Student: A tryptophan stands out on the helical side of this site, which also takes in strands and loops. It belongs to a DUF3592 domain-containing protein from Chitinophaga.

The target sequence: MKRIIFSLIAAAVFTYFGWQLTDKGLSSPSDESLAKYEQLCKHSVKTIGFLDSTYTETMIKVIKGSSGTKMNKFTFTFMVDGETQTGSYTTSGMPKNPTVDVWYDPAHPDSYMTNDPCKQYEYSKGKKHPGWYAFVGVPMLLLGAGSLYGMLKRGLKELMSGGKK

The starting 71-residue minibinder: SKEFYEFLADILKKYPPGSPQFIEAEAEVKYLIKKLGSDDPPYQGELQEMLDILLKEGVIEIKDLKTKPIN

This is the structural model for those sequences.
């Protein structure tokens, strides 16, 4: 029926746009993350980290979900005032060199990045979105997903009782 | 960001695995793992924050599979 198809399309549209608005509104960078990127952009020291000779394949899976995602975890060391510091990062790729660039805060060497903090700061700052995106997106998501669930539940009920009436 | 990852975790806890909300949240987590785990500079370094939050919330598991030499 055209009405059933229209209802499915409307519910899918609400779910899709609700998800997009929620994603943008809630995925806006935290003030803490921006402060870290800005601090490292302004105050970090760039050095060379030396990759360990081995890496670990990992599987990241949502509990009770479907198949997981394989990633590679690399570990490295770098020097801060004569003391060895260790770090790690996870990626889908493989390193092209036995080294990795490291930006660390000399006052807090446990605060480091393996990518340019200034580029990260500018990118993350540009991704900031108004909080009202989530305020609209969350209700749209709930209405869309709730409508899809309700239509499936009614369809199952009708199928299970279809010969009676 | 931290709030978005916590929102995804809340969805994965609240809804059953076959529900539309759970399926969408799982798909978003998989998408973000691939996106943030790419070698592109704007995405590097954020993946670990997401994984730490999702691990703390108890909605993902991370299993070490193999240790291999880097060629």
């Amino acid at each position: 029926m055209k009405r059933i198809i229209f209802s499915l399309i409307a519910a899918a549209v609400f779910t899709y746009f609700g998800w997009q608005l929620t994603d943008k509104g809630l995925s806006s960078p935290s003030d803490e993350s921006l402060a870290k990127y800005e601090q490292l952009c302004k105050h970090s020291v760039k050095t060379i980290g030396f990759l360990d000779s081995t890496y670990t394949e990992t599987m990241i899976k949502v509990i009770k979900g479907s198949s997981g995602t394989k990633m590679n975890k690399f570990t490295f060391t770098f020097m801060v005032d004569g003391e060895t510091q260790t770090g790690s990062y996870t990626t889908s790729g493989m390193p092209k060199n036995p080294t990795v660039d490291v930006w660390y805060d000399p006052a807090h060497p446990d605060s480091y990045m393996t990518n340019d903090p200034c580029k990260q700061y500018e990118y993350s700052k540009g991704k900031k979105h108004p909080g009202w995106y989530a305020f609209v997106g969350v209700p749209m998501l709930l209405l869309g997903a709730g409508s899809l669930y309700g239509m499936l539940k009614r369809g199952l009920k009708e199928l299970m009782s279809g010969g009676k009436k | 960001s931290k709030e978005f990852y916590e929102f995804l975790a809340d969805i994965l806890k609240k809804y059953p695995p076959g529900s539309p909300q759970f399926i969408e949240a799982e798909a978003e987590v998989k998408y973000l793992i691939k996106k943030l785990g790419s070698d592109d500079p704007p995405y590097q370094g954020e993946l670990q924050e997401m994984l730490d939050i999702l691990l703390k919330e108890g909605v993902i598991e991370i299993k070490d599979l193999k240790t291999k030499p880097i060629n």

Tutor: None of these binders has been made or assayed, so structures and outcomes alike are predictions. Each step alters the binder and is compared with the running best.

Student: Take p.Phe22Met + p.Glu28Thr. In the second helix, Phe22 rests on target Val62 and Gly65, while Glu28 has no steady partner.

Tutor: Predicted binding is unchanged, so the starting design stays. Met22 shifts to target Lys64, and Thr28 grazes target Leu26. New hydrogen bonds from the binder's backbone to Lys64 may offset those its Lys30 loses.

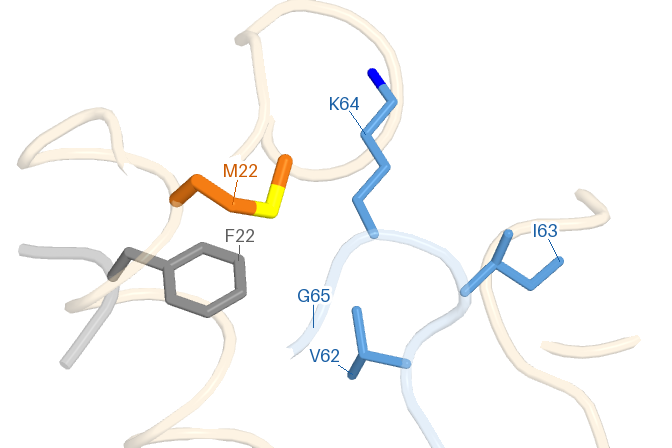
The site of p.Phe22Met with target Val62, Lys64 and Gly65; in close-ups, the old side chain is gray, the new one orange and the target blue. Throughout, dashed lines are the polar contacts of just the one model drawn; the text follows the consensus of the predictions, so the two can differ.

Student: What about p.Gly37Phe + p.Pro42Ser? Gly37, in the second helix, hydrogen-bonds to target Thr91 and Ser92; loop residue Pro42 meets target Gln120 and Tyr123.

Tutor: The pair is predicted to be harmful and is dropped. Phe37 lies against target Ile60, Met71, Thr90 and Thr91 but loses the Ser92 bond, while Ser42 loses the bond to Gln120. The ring may crowd a close backbone approach, though either substitution could be responsible.

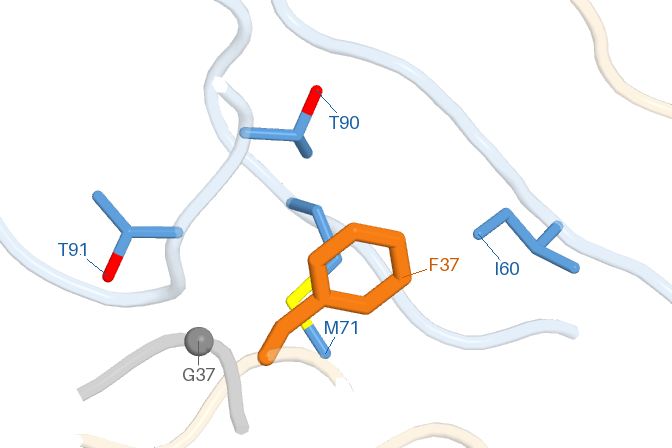
Target Ile60, Met71, Thr90 and Thr91 around p.Gly37Phe.

Student: And p.Gly37Lys + p.Val59Thr? Besides that glycine, it replaces a loop valine whose backbone pairs with target Ile63.

Tutor: This is expected to reduce affinity and is not kept. Thr59 preserves the pairing, but Lys37 trades glycine's hydrogen bonds for contact with target Met71 and Ser92. With either replacement, binder Ile33 leaves Met71, suggesting little room at position 37, although neither is isolated.

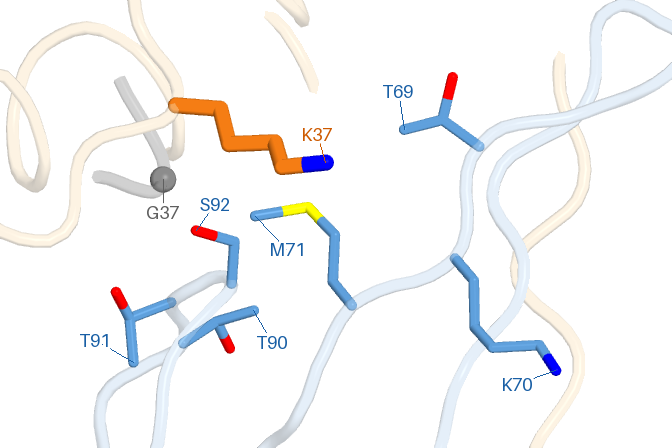
Target Met71, Thr91 and Ser92 near p.Gly37Lys.

Student: In p.Lys30Leu + p.Gln44Ser, the lysine hydrogen-bonds to target Ser66 and Ser67, and the third-helix glutamine skims target Thr114, Asn115 and Gln120. What follows?

Tutor: Predicted binding holds level, and the running best stands. Leu30 leans on target Ser67 and Gly68, and Ser44 remains peripheral. Packing may compensate for the lysine's bonds.

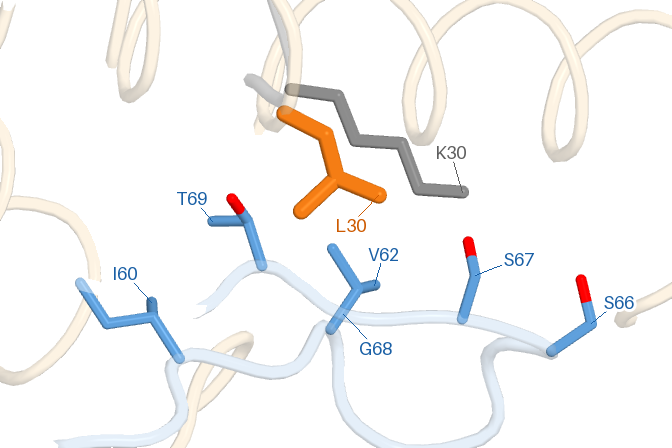
The substitution p.Lys30Leu beside target Ser66, Ser67 and Gly68.

Student: How does p.Leu47Met + p.Lys68Ser fare? Leu47, in the third helix, touches target Thr90. Strand residue Lys68 pairs with target Tyr55 and forms a salt bridge with target Glu57.

Tutor: It is predicted to be harmless, but is not adopted. Met47 still reaches Thr90, and Ser68 keeps the backbone pairing without the salt bridge, so the charge appears dispensable.

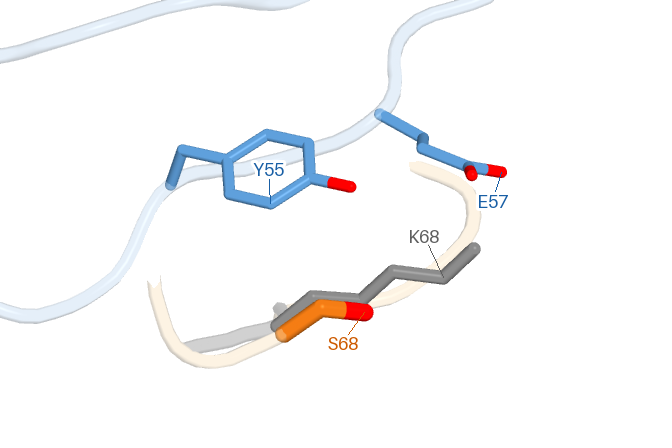
Target Tyr55 and Glu57 alongside p.Lys68Ser.

Student: Consider p.Glu26Asp + p.Glu28Ile. Glu26, in the second helix, touches target Val62 and Gly65 and hydrogen-bonds to target Ser66; Glu28 lacks a stable contact.

Tutor: Predicted binding is improved, and this becomes the running best. The shorter Asp26 retains the Ser66 bonds, while Ile28 reaches target Thr22. Other binder residues gain contact with target Ala134, Leu141 and Leu142. A closer fit against these greasy helices may explain it, but the credit cannot be divided.

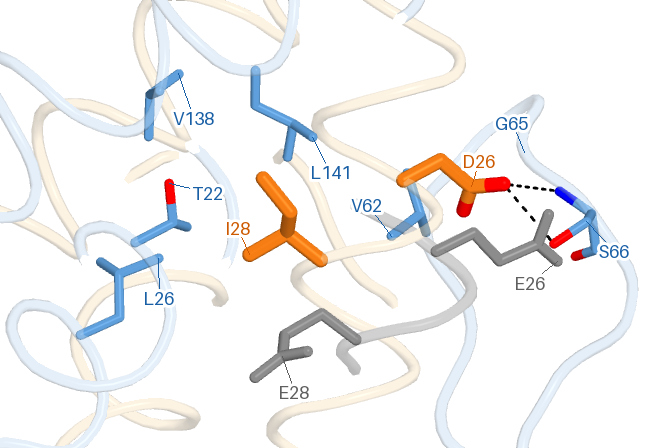
The pair p.Glu26Asp + p.Glu28Ile with target Thr22, Val62, Gly65 and Ser66.

Student: What of p.Pro42Phe, where the proline's backbone bonds to target Gln120 and its ring meets target Tyr123?

Tutor: No change in affinity is expected, so proline stays. Phe42 keeps both partners and adds target Lys119, while binder Pro41 loses its bond to target Asn115, perhaps cancelling the gain.

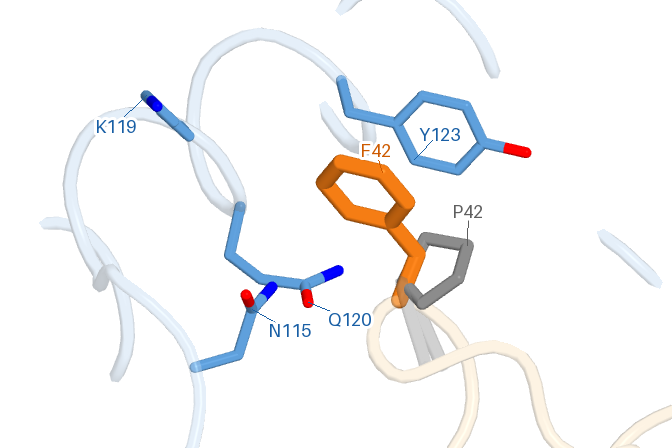
Target Asn115, Lys119, Gln120 and Tyr123 around p.Pro42Phe.

Student: Then p.Glu24Ile + p.Pro69Lys? Glu24, in the second helix, lies on target Leu141 and Leu142, bonding to the latter's backbone. Strand residue Pro69 only brushes target Ser53, Thr54 and Tyr55.

Tutor: Together they are expected to enhance affinity, and both are carried forward. Ile24 sits on the same leucines without the hydrogen bond; Lys69 stays marginal. A hydrophobic side chain plausibly suits leucines better than a carboxylate, which is costly to strip of water, though Lys69 may also contribute.

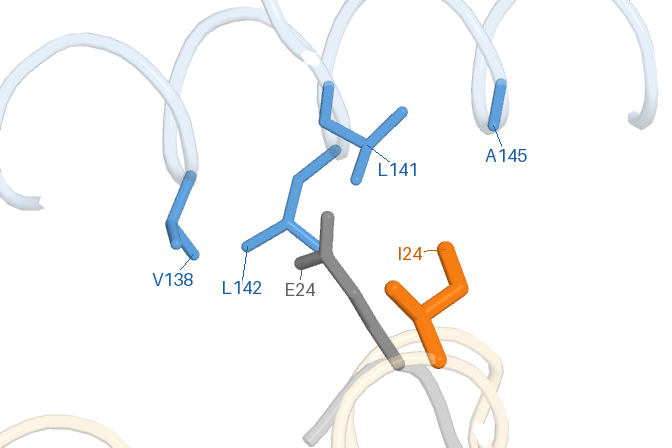
The substitution p.Glu24Ile with target Val138, Leu141, Leu142 and Ala145.

Student: Pro42 now touches target Asn115 and still bonds to target Gln120. What does p.Pro42Leu do?

Tutor: Predicted binding is reduced, so proline remains. Leu42 keeps the bond and contacts target Gln120 and Tyr123, while binder Tyr43 leaves Tyr123. Since phenylalanine is tolerated in the earlier design, neither bulk nor losing proline explains this neatly.

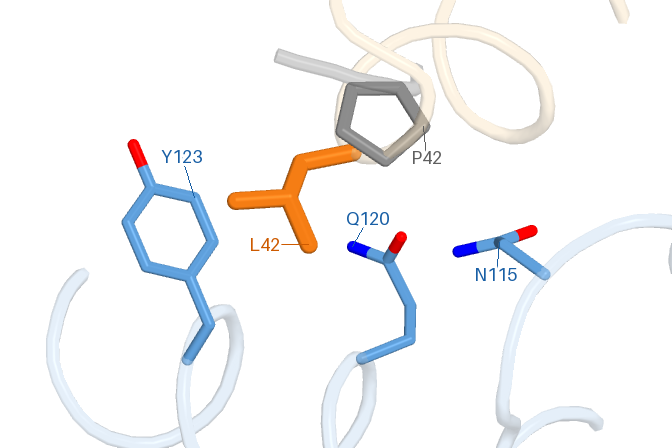
Target Asn115, Gln120 and Tyr123 beside p.Pro42Leu.

Student: In the first helix, Phe4 rests on target Leu26, Ala134 and Val138. How about p.Phe4Met?

Tutor: That is predicted to be helpful, giving a new running best. Met4 keeps Leu26 and Ala134, exchanging Val138 for target Gly131 and Phe135. Binder Phe7, Ile28 and Lys35 gain contact with target Pro139, Thr22 and Ser27, respectively. A flexible chain may let the helices settle together better than a rigid ring does.

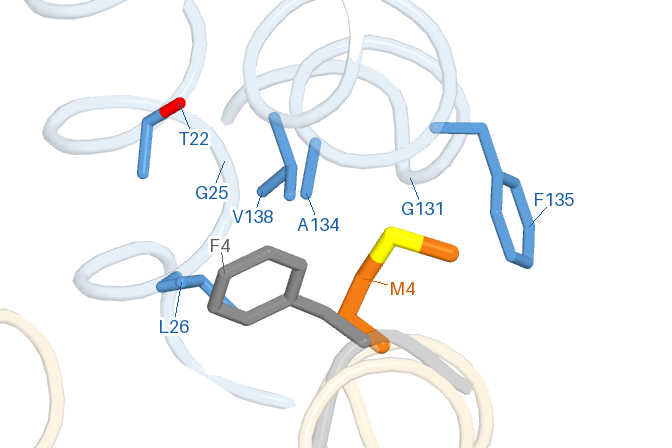
The substitution p.Phe4Met among target Leu26, Gly131, Ala134, Phe135 and Val138.

Student: Binder Ile28 now nestles against target Thr22 and Leu141. What happens with p.Ile28Val?

Tutor: Predicted binding is about the same, and isoleucine is retained. The smaller valine only grazes those residues, so tight packing here seems unnecessary.

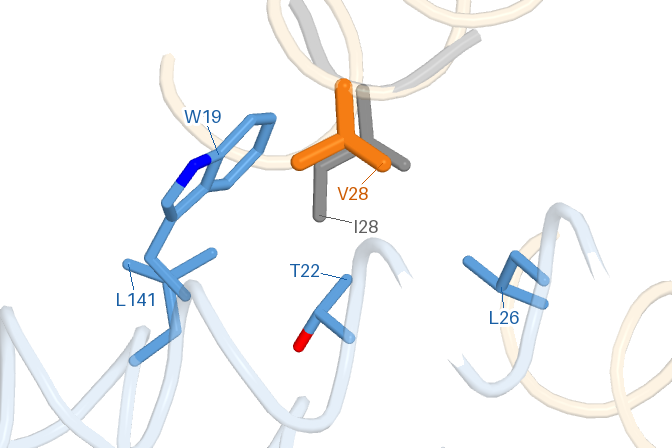
Target Trp19, Thr22, Leu26 and Leu141 around p.Ile28Val.

Student: And p.Met4Phe + p.Lys63Glu? Met4 touches target Leu26, Gly131, Ala134 and Phe135, while strand residue Lys63 pairs with target Met59.

Tutor: Affinity is expected to fall, and the pair is discarded. Phe4 keeps those partners and adds target Gly25, and Glu63 still pairs, but binder Phe7 and Ile28 lose helix contacts. That fits the earlier preference for methionine, although the charge reversal could matter too.

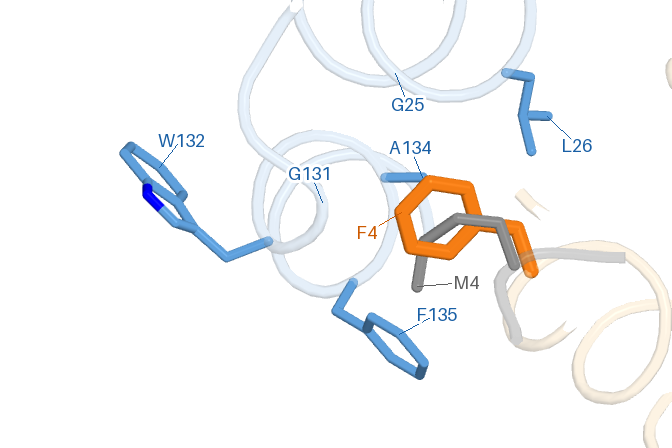
The substitution p.Met4Phe with target Gly25, Leu26, Gly131, Ala134 and Phe135.

Student: With p.Phe22Trp + p.Lys68Val, the phenylalanine starts on target Lys64 and Gly65, and the lysine on target Tyr55 and Glu57. What is the result?

Tutor: The combination is predicted to be harmless, leaving the running best in place. Trp22 adds target Val62, while binder Asp26 loses some hold on the adjoining loop. Val68 keeps its backbone pairing and touches both partners, again suggesting that the salt bridge is optional.

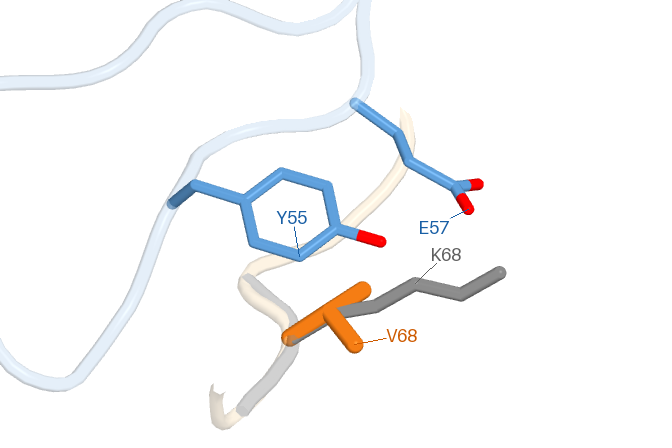
Target Tyr55 and Glu57 next to p.Lys68Val.

Student: What about p.Ile33Trp? This second-helix isoleucine sits against target Ile60, Thr69 and Met71.

Tutor: It is expected to reduce affinity, so isoleucine stays. Trp33 reaches target Lys61 and Val62 and hydrogen-bonds to Thr69, but leaves Met71. The broad ring probably fits this patch less well than a compact, branched chain.

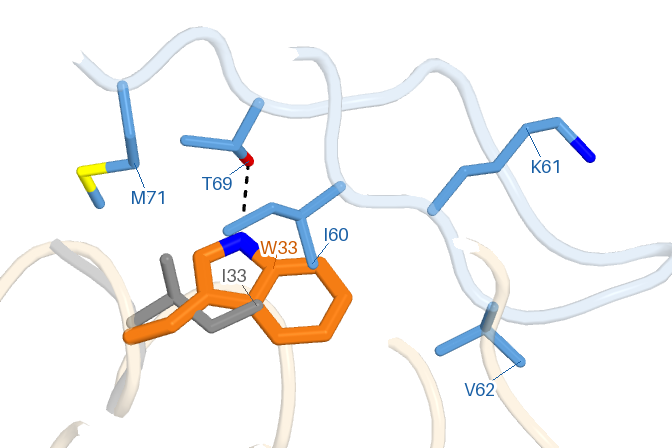
The substitution p.Ile33Trp amid target Ile60, Lys61, Val62, Thr69 and Met71.

Student: Tyr31, on the same helix, lies against the target's Trp19 and hydrogen-bonds to its Asp23. How does p.Tyr31Phe compare?

Tutor: Predicted binding is unchanged, and tyrosine is kept. Phe31 touches both residues without the hydrogen bond, so the hydroxyl seems to add little.

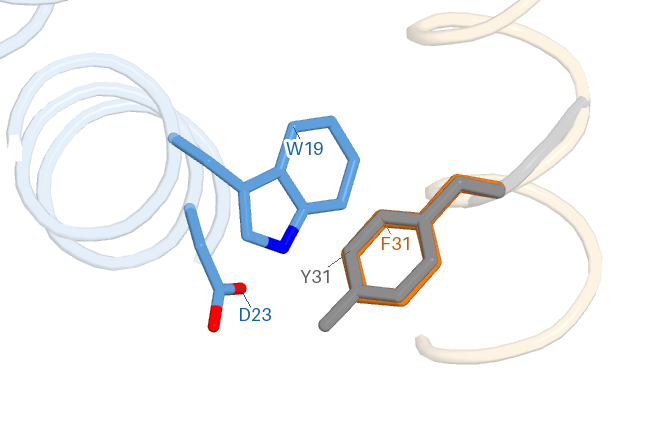
Target Trp19 and Asp23 beside p.Tyr31Phe.

Student: And p.Ile11Val, where the first-helix isoleucine just skims target Val138?

Tutor: The predicted effect is neutral, so nothing is carried forward. Val11 has no lasting target contact, but there is probably little to lose.

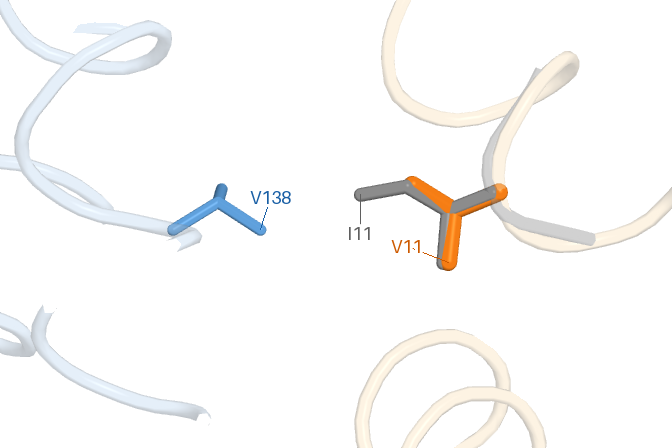
The substitution p.Ile11Val near target Val138.

Student: What does p.Tyr31His do, given the tyrosine's contacts with target Trp19 and Asp23?

Tutor: Expected affinity holds steady, and tyrosine remains. His31 lies against Trp19 and bonds to Asp23. All the rings tried preserve the tryptophan contact, which may be what counts.

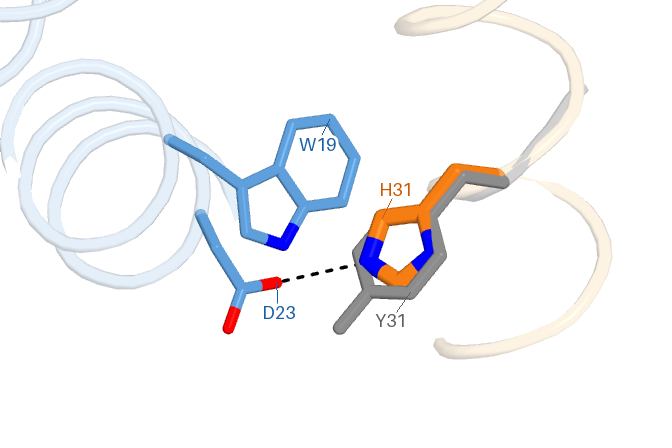
Target Trp19 and Asp23 with p.Tyr31His.

Student: Take p.Glu46Asp + p.Glu49Pro in the third helix. Glu46 touches target Pro29 and bonds to target Tyr37; Glu49 bonds to target Ser30, near the like-charged target Glu32.

Tutor: This is predicted to be harmless but brings no gain, and is left out. Asp46 keeps Pro29 and bonds to target Ser30 and Ser33, while Pro49 hardly reaches Ser33. Relief of repulsion may balance the bonds that binder Gly37 and Asp39 lose to target Ser92 and Thr91.

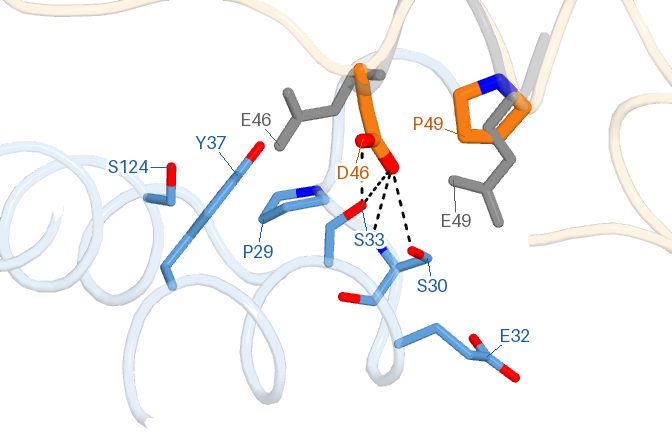
The pair p.Glu46Asp + p.Glu49Pro with target Pro29, Ser30, Glu32, Ser33 and Tyr37.

Student: Which design is best overall?

Tutor: The one carrying p.Phe4Met + p.Glu24Ile + p.Glu26Asp + p.Glu28Ile + p.Pro69Lys. Its predicted binding is greatly improved over the start, and its interface is modelled with confidence.

Its sequence: SKEMYEFLADILKKYPPGSPQFIIADAIVKYLIKKLGSDDPPYQGELQEMLDILLKEGVIEIKDLKTKKIN

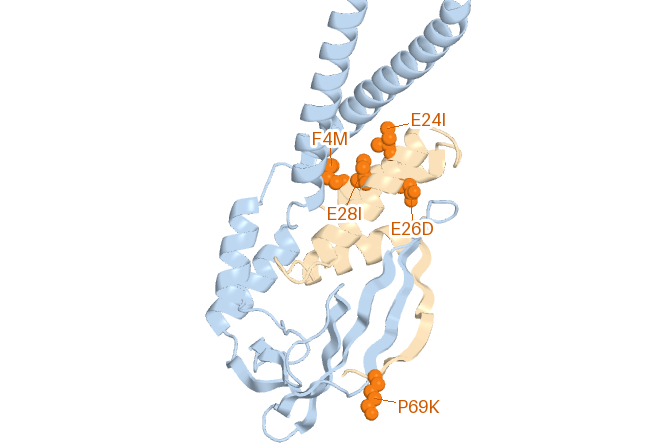
The final complex, with the target pale blue, the binder pale orange and side chains that differ from the start as orange spheres.

Student: So what does this target want?

Tutor: The predictions favor a binder that grips both its strands and its helices. Binder residues 59 to 70 run along target Ser53 to Ile63, largely through backbone pairing, and position 68 needs no charge. Compact Ile33 covers target Ile60, Thr69 and Met71, Gly37 approaches target Thr91 and Ser92, and an acidic residue at 26 bonds to target Ser66.

Against the helices, they favor flexible methionine at binder position 4, isoleucine at 24 on target Leu141 and Leu142, and isoleucine or valine at 28, though both isoleucines arrive with other substitutions. Tyrosine, phenylalanine or histidine serves at 31, against target Trp19.

They argue against tryptophan at 33, leucine at 42, a return to phenylalanine at 4 and, less certainly, large side chains at 37. In these models, extra contacts alone do not make a better binder.